User: The target is an HNH endonuclease, with this sequence: MGRRFTGFPPEVKELIWTRAQGRCERCGEYASDATAHHRRPRALGGSRREDTNLPSNAGWLCGACHRHVESYRTQAFAEGWLVRQTQSPIQIPVLYRGNWVLLDDDGNTYRIPNPVEATQ

The starting minibinder is: MEELKREVAAAVERLARSPFRRGPRILRNMFKFGLSLIEEEGVSAERAAEEVRRQIRQFFPDRERRERIFAEVYAILRRAERLRAAR

Structure prediction before any mutation:
């Protein structure tokens, strides 16, 4: 009997919170309403992909940034706060408090050059 | 501030004695977060401790352990608040 992953496990939520240092990972503001966001959205009923609930697919976002990402999808894809279904989140840069980073699955961020500038 | 870092390390060690693989990391970050609210945002120790409690409640479902954690956090944040006020 197969099992679908529908949400971040508590262990992953702890890692994401620790990575975020208790602040929104998009805007950097402290916010008591922050929750875990899936960069590559789940389908209805969850997903079988192994990286769905791993830290690279997660953002600790305040309510305002959560709503922004959901409302302005073209911008969210450009920022990496949405990741397309054909992509692996660990490979997609994300605009992280004004800096471009890659997120790994061990709770680290790796600063990279602006990917728009690098492509000219 | 070196003494405060030692107090945080000692508190983390006391709180992590139960069998946690990752307990020390999340505990250290709770203190770091609370201290940053005092130093960077200028909030009171009481408000900073309340925010730490609110954000970490989901990670510690055992009430007795949560209360021990919060007591240690509050004590250190009160000390940090006093040190900041003396500068």
């Amino acid at each position: 009997m197969g099992r679908r992953f529908t949400g971040f496990p508590p262990e992953v939520k702890e890692l994401i919170w620790t990575r975020a240092q208790g602040r929104c990972e998009r805007c950097g503001e402290y916010a008591s309403d922050a929750t875990a966001h899936h960069r590559r959205p789940r389908a209805l009923g969850g997903s079988r992909r192994e990286d769905t609930n791993l830290p690279s697919n997660a953002g600790w976002l305040c309510g305002a940034c959560h709503r922004h990402v959901e409302s302005y999808r073209t911008q969210a894809f450009a920022e990496g706060w949405l990741v397309r279904q054909t992509q692996s989140p660990i490979q997609i840069p994300v605009l992280y408090r004004g800096n471009w980073v890659l997120l790994d699955d061990d709770g680290n961020t790796y600063r990279i050059p602006n990917p728009v500038e690098a492509t000219q | 501030m070196e003494e405060l870092k030692r107090e945080v390390a000692a508190a983390v060690e006391r709180l992590a004695r139960s069998p946690f693989r990752r307990g020390p990391r999340i505990l250290r970050n709770m203190f770091k977060f609370g201290l940053s609210l005092i130093e960077e945002e200028g909030v009171s120790a009481e408000r900073a401790a309340e925010e730490v409690r609110r954000q970490i409640r989901q990670f510690f479902p055992d009430r007795e352990r949560r209360e021990r954690i919060f007591a240690e956090v509050y004590a250190i944040l009160r000390r940090a608040e006093r040190l900041r006020a003396a500068r």

The structures and changes in binding discussed here are all predicted, not measured. In the first trial, what does F59N do to the binder?

Reply: Its predicted effect is negative. Phe59, on the binder's third helix, rests against the target's Lys13, Glu14 and Trp17. With asparagine, the binder has no reliable placement. A small polar amide probably cannot replace a phenyl ring's cover of the tryptophan and the neighboring side-chain carbons. The start remains the parent, the best design so far and the base for further edits.

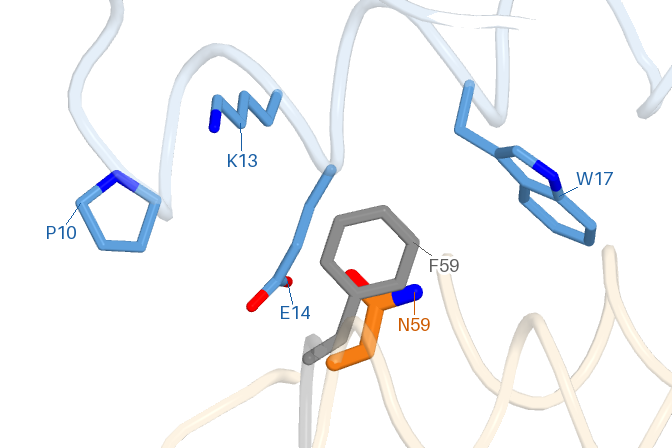
F59N is overlaid on the parent's pose, with the old side chain gray, the new one orange, and target Pro10, Lys13, Glu14 and Trp17 blue. Only one of the repeated predictions is pictured each time, with dashes for its possible hydrogen bonds; the text goes by what most predictions agree on, which may be fewer bonds.

User: What about S36N, on the second helix?

Reply: The predicted effect is neutral, and the edit is not kept. Binder Ser36 only grazes target Arg23, and asparagine just brushes target Gln21. Elsewhere, binder Gln58 gains contact with target Trp60 while binder Arg25 leaves target Thr18, shifts that may offset each other.

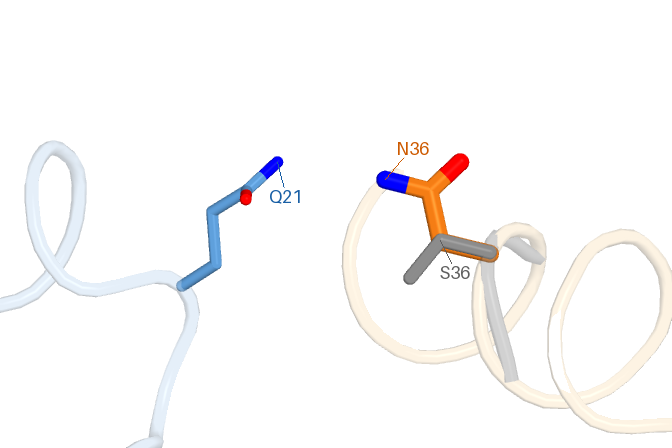
S36N appears beside target Gln21, with the parent overlaid on the new pose.

User: How does E41W fare?

Reply: It has a negative predicted effect. Glu41, on the binder's second helix, forms a salt bridge with target Arg23, whereas the tryptophan variant yields no dependable complex. Losing the charge pairing is a plausible cause, as is the added bulk. Glutamate stays.

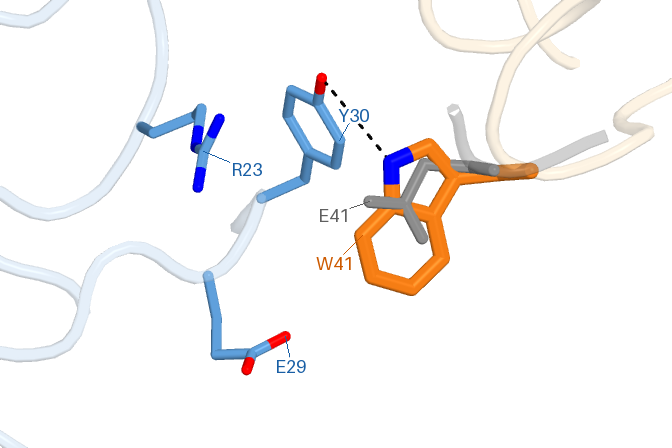
E41W is shown with target Arg23, Glu29 and Tyr30.

User: And Q55E, on the third helix?

Reply: The predicted effect is negative, so the parent stands. Binder Gln55 lies against target Trp17 and hydrogen-bonds to it and to the backbone of target Gly22. The variant's placement is uncertain. Glutamate has nearly the same shape, but it cannot donate a hydrogen bond, and its charge may be costly to bury.

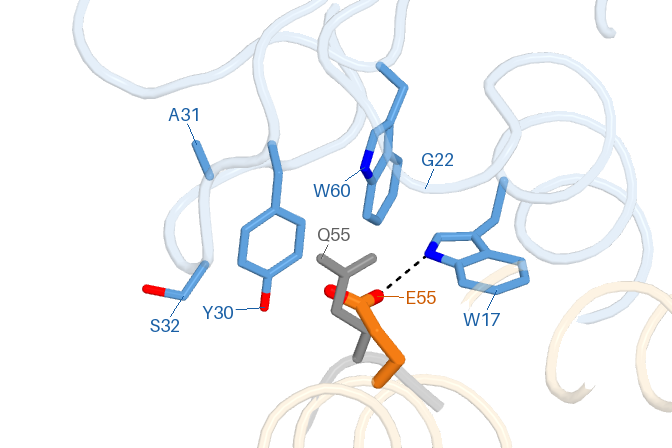
Q55E is shown among target Trp17, Gly22, Tyr30 and Trp60.

User: What happens with F59Y?

Reply: This edit is negative in the predictions and is dropped. Tyrosine retains the ring that binder Phe59 sets against target Lys13, Glu14 and Trp17, yet no convincing complex emerges. The site may lack room or a partner for the added hydroxyl.

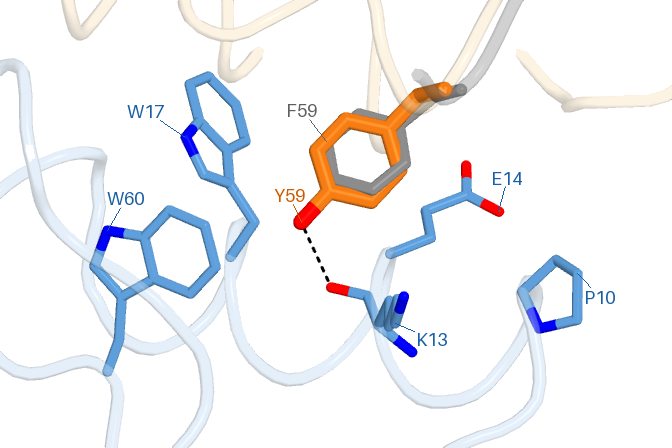
F59Y is drawn with target Pro10, Lys13, Glu14, Trp17 and Trp60.

User: What do R25I and F33K do together?

Reply: Their joint predicted effect is negative, and neither is kept. On the binder's second helix, Arg25 touches target Thr18, while Phe33 nestles against target Trp17, Gly22 and Tyr30. The variant cannot be placed reliably. Charged lysine seems a poor match for that aromatic patch, but this trial cannot separate the edits.

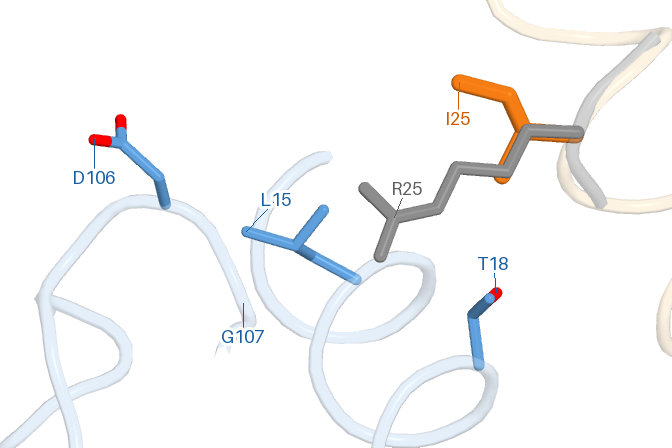
R25I is overlaid on the parent's pose near target Leu15, Thr18, Asp106 and Gly107.

User: How about Q55Y?

Reply: The computed effect is negative, leaving the parent unchanged. Binder Gln55's fit against target Trp17 and Gly22 gives way to an unresolved arrangement. Taken with the glutamate result, this suggests a preference for a neutral side chain of moderate size.

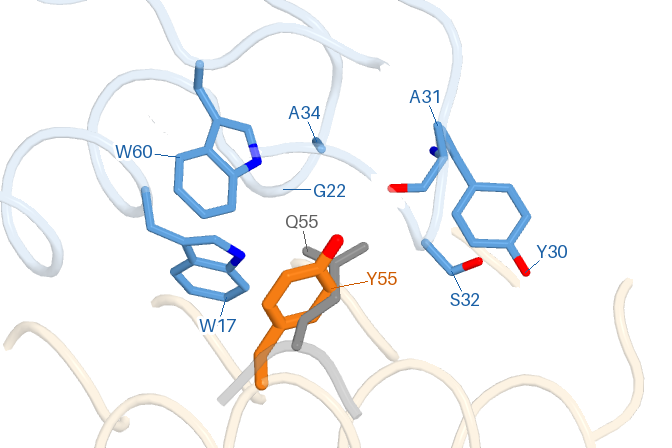
Q55Y appears among target Trp17, Gly22, Tyr30 and Trp60.

User: What does E51N do?

Reply: Its effect on predicted binding is negative, so it is set aside. From the binder's third helix, Glu51 leans on target Tyr30 and Ser32. Asparagine leaves the binding mode unclear. It is shorter and uncharged, so either reach or charge could matter along this target loop.

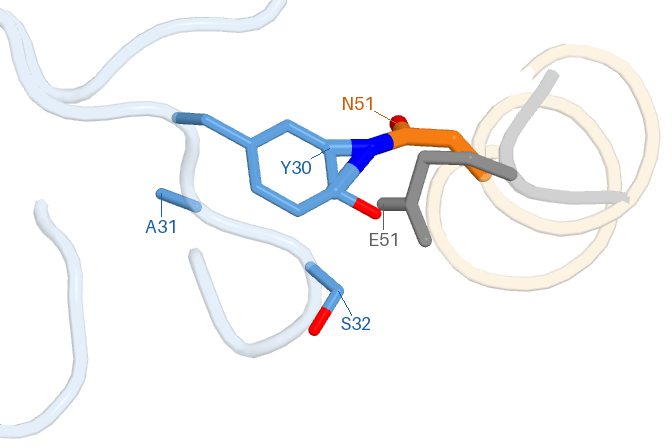
E51N is shown beside target Tyr30, Ala31 and Ser32.

User: And I26D, on the second helix?

Reply: The predicted effect is negative, and the parent holds. Binder Ile26 sits against target Glu14 and Trp17, but the aspartate variant finds no trustworthy position. A carboxylate would probably repel that glutamate while depriving the tryptophan of a nonpolar neighbor.

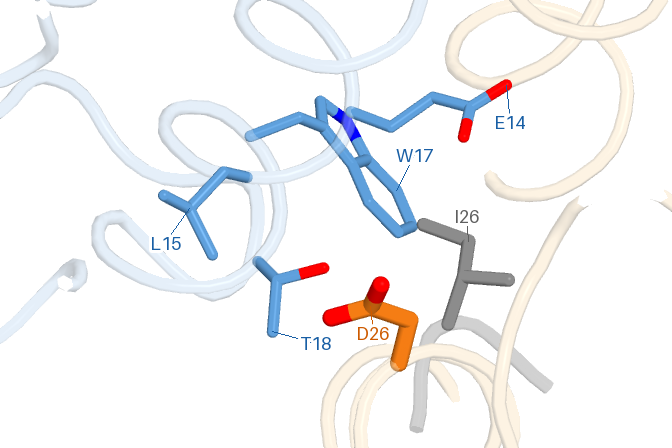
I26D is drawn with target Glu14, Leu15, Trp17 and Thr18.

User: What comes of N29Q, on the same helix?

Reply: The predicted effect is positive. Binder Asn29 touches target Thr18 and hydrogen-bonds to its backbone. Glutamine gives up that bond but, being one methylene longer, lies across target Trp17, Thr18 and Gln21. The broader packing appears to outweigh the lost bond. This variant becomes the parent.

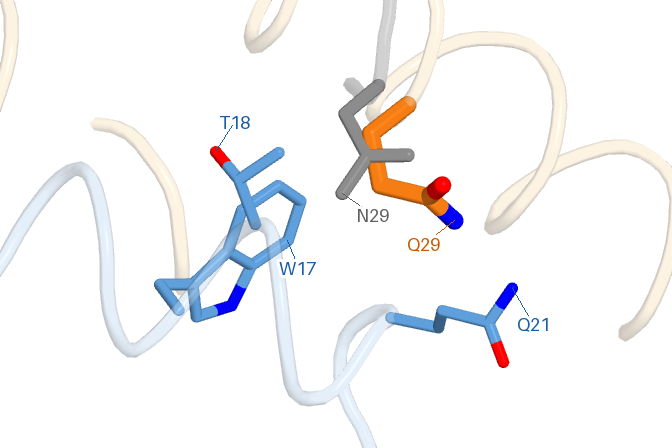
N29Q is shown with target Trp17, Thr18 and Gln21.

User: How do I26V and V43F fare as a pair?

Reply: Together they have a positive predicted effect, and both enter the parent. Binder Val26 preserves isoleucine's contacts with target Glu14 and Trp17. In a binder loop, Val43 scarcely reaches target Tyr30, whereas Phe43 settles against it, and binder Glu51 gains a hydrogen bond to the same tyrosine. Fuller coverage of that ring could explain the gain, though neither edit is tested alone.

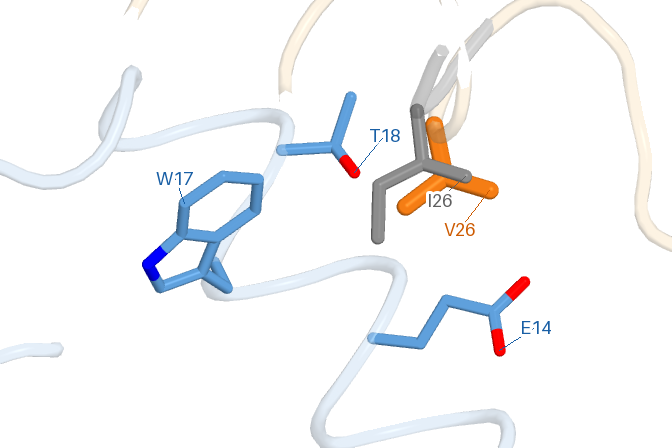
I26V appears beside target Glu14, Trp17 and Thr18.

User: What about R25H with L37F, both on the second helix?

Reply: The predicted effect is strongly negative, and both are discarded. In the parent, binder Arg25 touches target Thr18 and hydrogen-bonds to the backbone of target Gly107, while binder Leu37 meets target Tyr30. The variant has no well-defined placement. Histidine may fall short of that backbone, or phenylalanine may crowd the tyrosine.

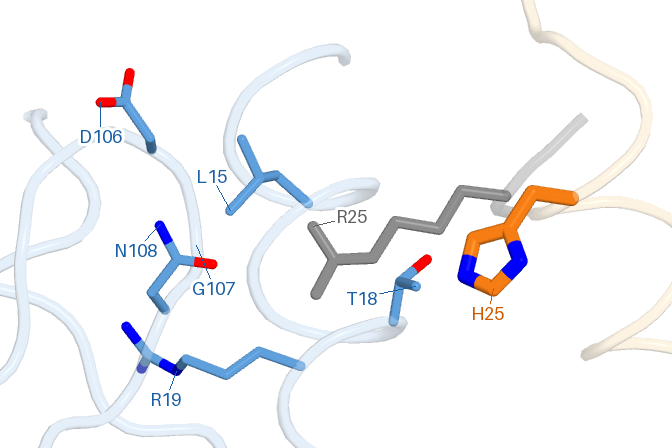
R25H is drawn near target Thr18, Asp106, Gly107 and Asn108.

User: What does Q55E do in the current parent?

Reply: Here its predicted effect is strongly negative, so glutamine stays. Binder Gln55 still rests on target Trp17 and hydrogen-bonds to it, and glutamate again leaves the complex uncertain. The gains elsewhere apparently do not make a charge tolerable here.

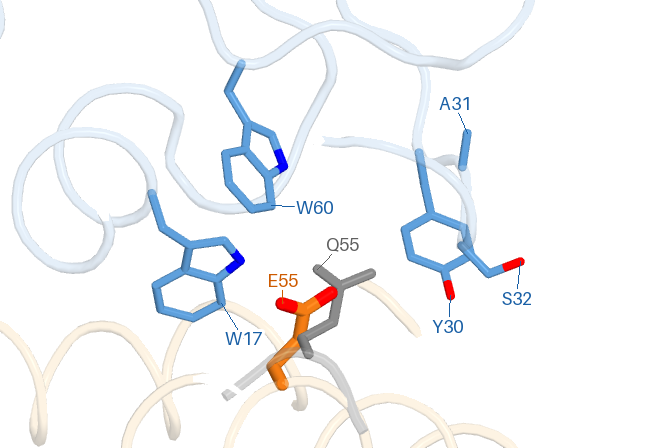
Q55E is shown with target Trp17, Tyr30, Ser32 and Trp60.

User: And Q58R, on the third helix?

Reply: The predictions show a large negative effect, and the edit is dropped. Binder Gln58 only skims target Pro10, Lys13 and Trp60. Arginine makes fuller contact with that tryptophan, while binder Glu41 loses its contact with target Tyr30. Repulsion from target Lys13 is possible, but the contacts do not explain so large a decline.

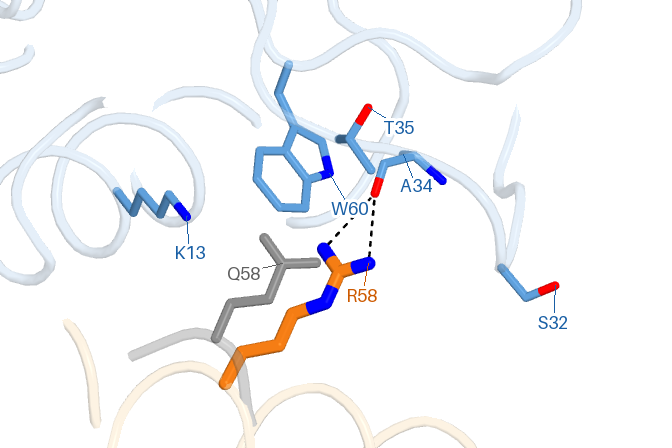
Q58R appears with target Lys13, Ser32, Ala34, Thr35 and Trp60.

User: What happens when Q29R and Q55F are combined?

Reply: Their predicted effect is strongly negative, so the parent keeps both glutamines. Binder Gln29 spans target Trp17, Thr18 and Gln21, and binder Gln55 meets the same tryptophan. No credible arrangement emerges for the variant. Added charge, added bulk or both may disturb the fit around that ring.

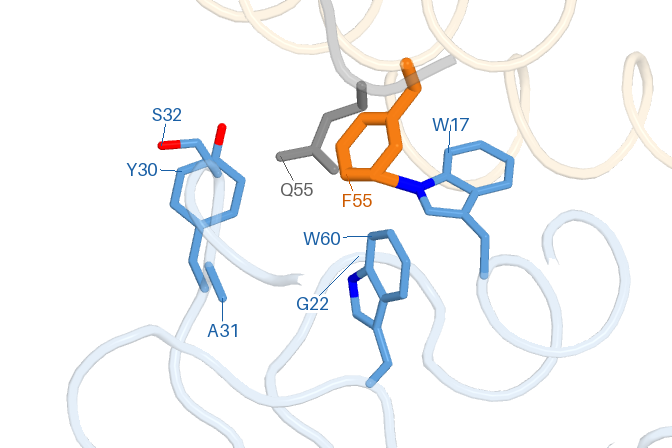
Q55F is drawn among target Trp17, Gly22, Tyr30 and Trp60.

User: How about E41L with F59W?

Reply: This pair has a large negative predicted effect and is not retained. Binder Glu41 pairs with target Arg23 and touches target Tyr30, while binder Phe59 covers target Lys13, Glu14 and Trp17. Where the variant sits is unclear. Leucine cannot form the salt bridge, and tryptophan may be too big, but their shares of the loss are unknown.

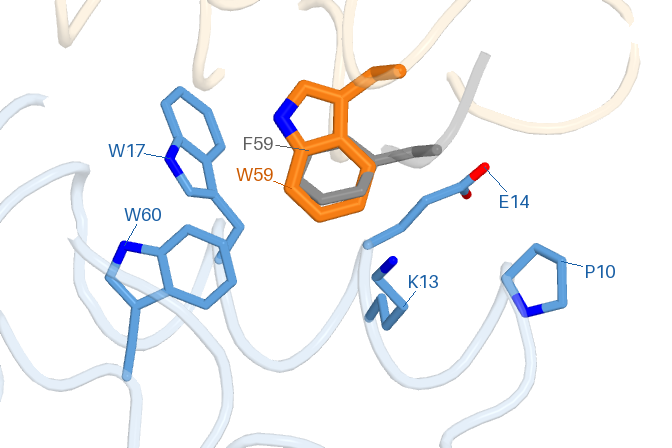
F59W is shown with target Pro10, Lys13, Glu14, Trp17 and Trp60.

User: What does Q58M do?

Reply: The computed effect is negative, and the parent stands. Binder Gln58's light touches on target Pro10, Lys13 and Trp60 give way to no consistent contact. Since arginine also fares worse, a neutral polar group may suit this edge, though such faint contacts explain little.

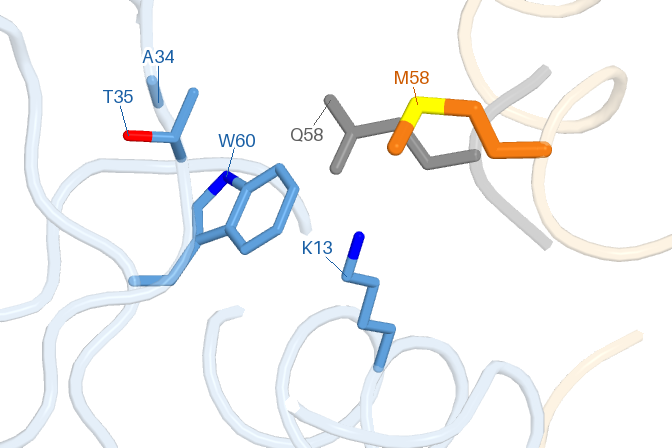
Q58M appears near target Lys13, Ala34, Thr35 and Trp60.

User: And R22P, in a binder loop?

Reply: Its predicted effect is positive, making this variant the parent. Binder Arg22 lies against target Glu14 and forms a salt bridge with it, while proline hardly reaches it. However, binder Arg21 now settles onto target Pro10, Glu11 and Glu14. Proline restricts the backbone and may shape the loop to present its neighbor. Binder Gln55 also loses its hydrogen bond to target Trp17, suggesting that this bond is dispensable.

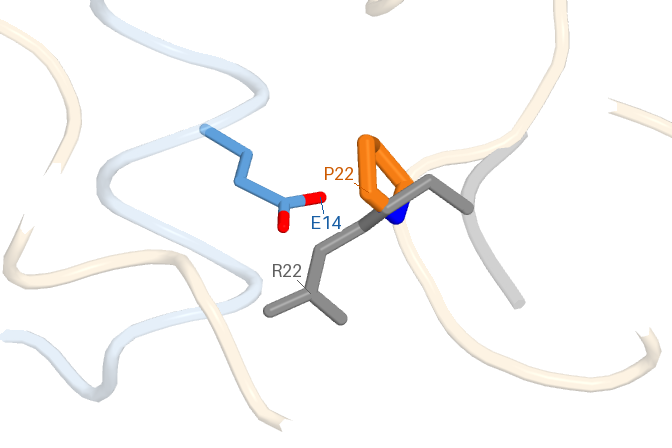
R22P is shown beside target Glu14.

User: What comes of E51F?

Reply: The predicted effect is strongly negative, so glutamate stays. Binder Glu51 rests on target Tyr30 and hydrogen-bonds to it, whereas the variant has no reliable placement. Phenylalanine cannot make that bond. Given the earlier asparagine result, the site probably favors a polar group with glutamate's reach or charge.

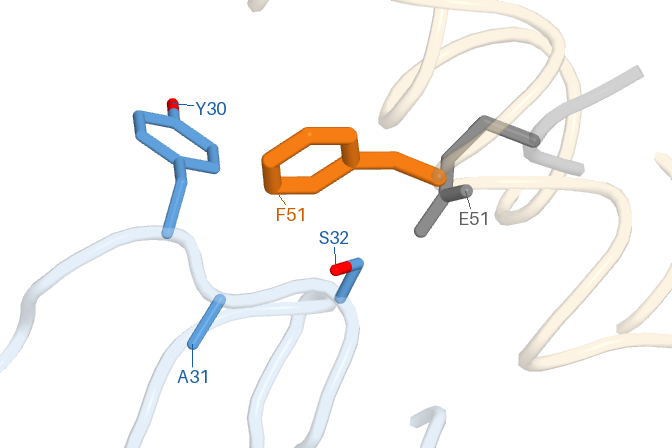
E51F is drawn with target Tyr30, Ala31 and Ser32.

User: Which design ranks best overall?

Reply: It is the variant carrying R22P, I26V, N29Q and V43F, whose predicted binding is far better than that of the start: MEELKREVAAAVERLARSPFRPGPRVLRQMFKFGLSLIEEEGFSAERAAEEVRRQIRQFFPDRERRERIFAEVYAILRRAERLRAAR

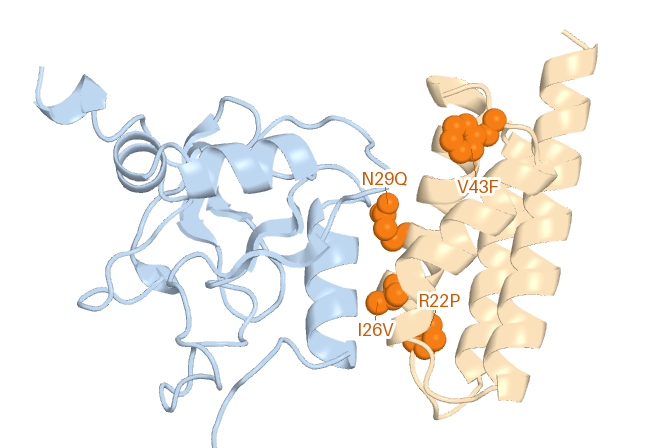
The whole final complex shows the target in pale blue and the binder in pale orange, with side chains that differ from the start as orange spheres.

User: What does this target want from a binder?

Reply: The predictions favor close packing around the target's Trp17 and Tyr30. The binder surrounds the tryptophan with nonpolar Met30, Phe33, Ile56 and Phe59, plus the long neutral amide of Gln29. It meets the tyrosine with nonpolar Phe33, Leu37 and Phe43, and with a hydrogen bond from Glu51.

Around that core, the favored design matches charges. Binder Glu40 and Glu41 pair with target Arg23. Binder Arg21, next to Pro22, pairs with target Glu14, which binder Val26 also touches, and binder Arg25 reaches the backbone of target Asp106 and Gly107. Several of these roles rest on modelled contacts or paired edits alone.

The predictions also favor keeping glutamine at binder positions 55 and 58, although contacts only partly explain why. On the binder, they argue against an acid at 26 or 55, a bulky ring at 41, 51 or 55, a short amide at 51 or 59, and even an added hydroxyl on Phe59.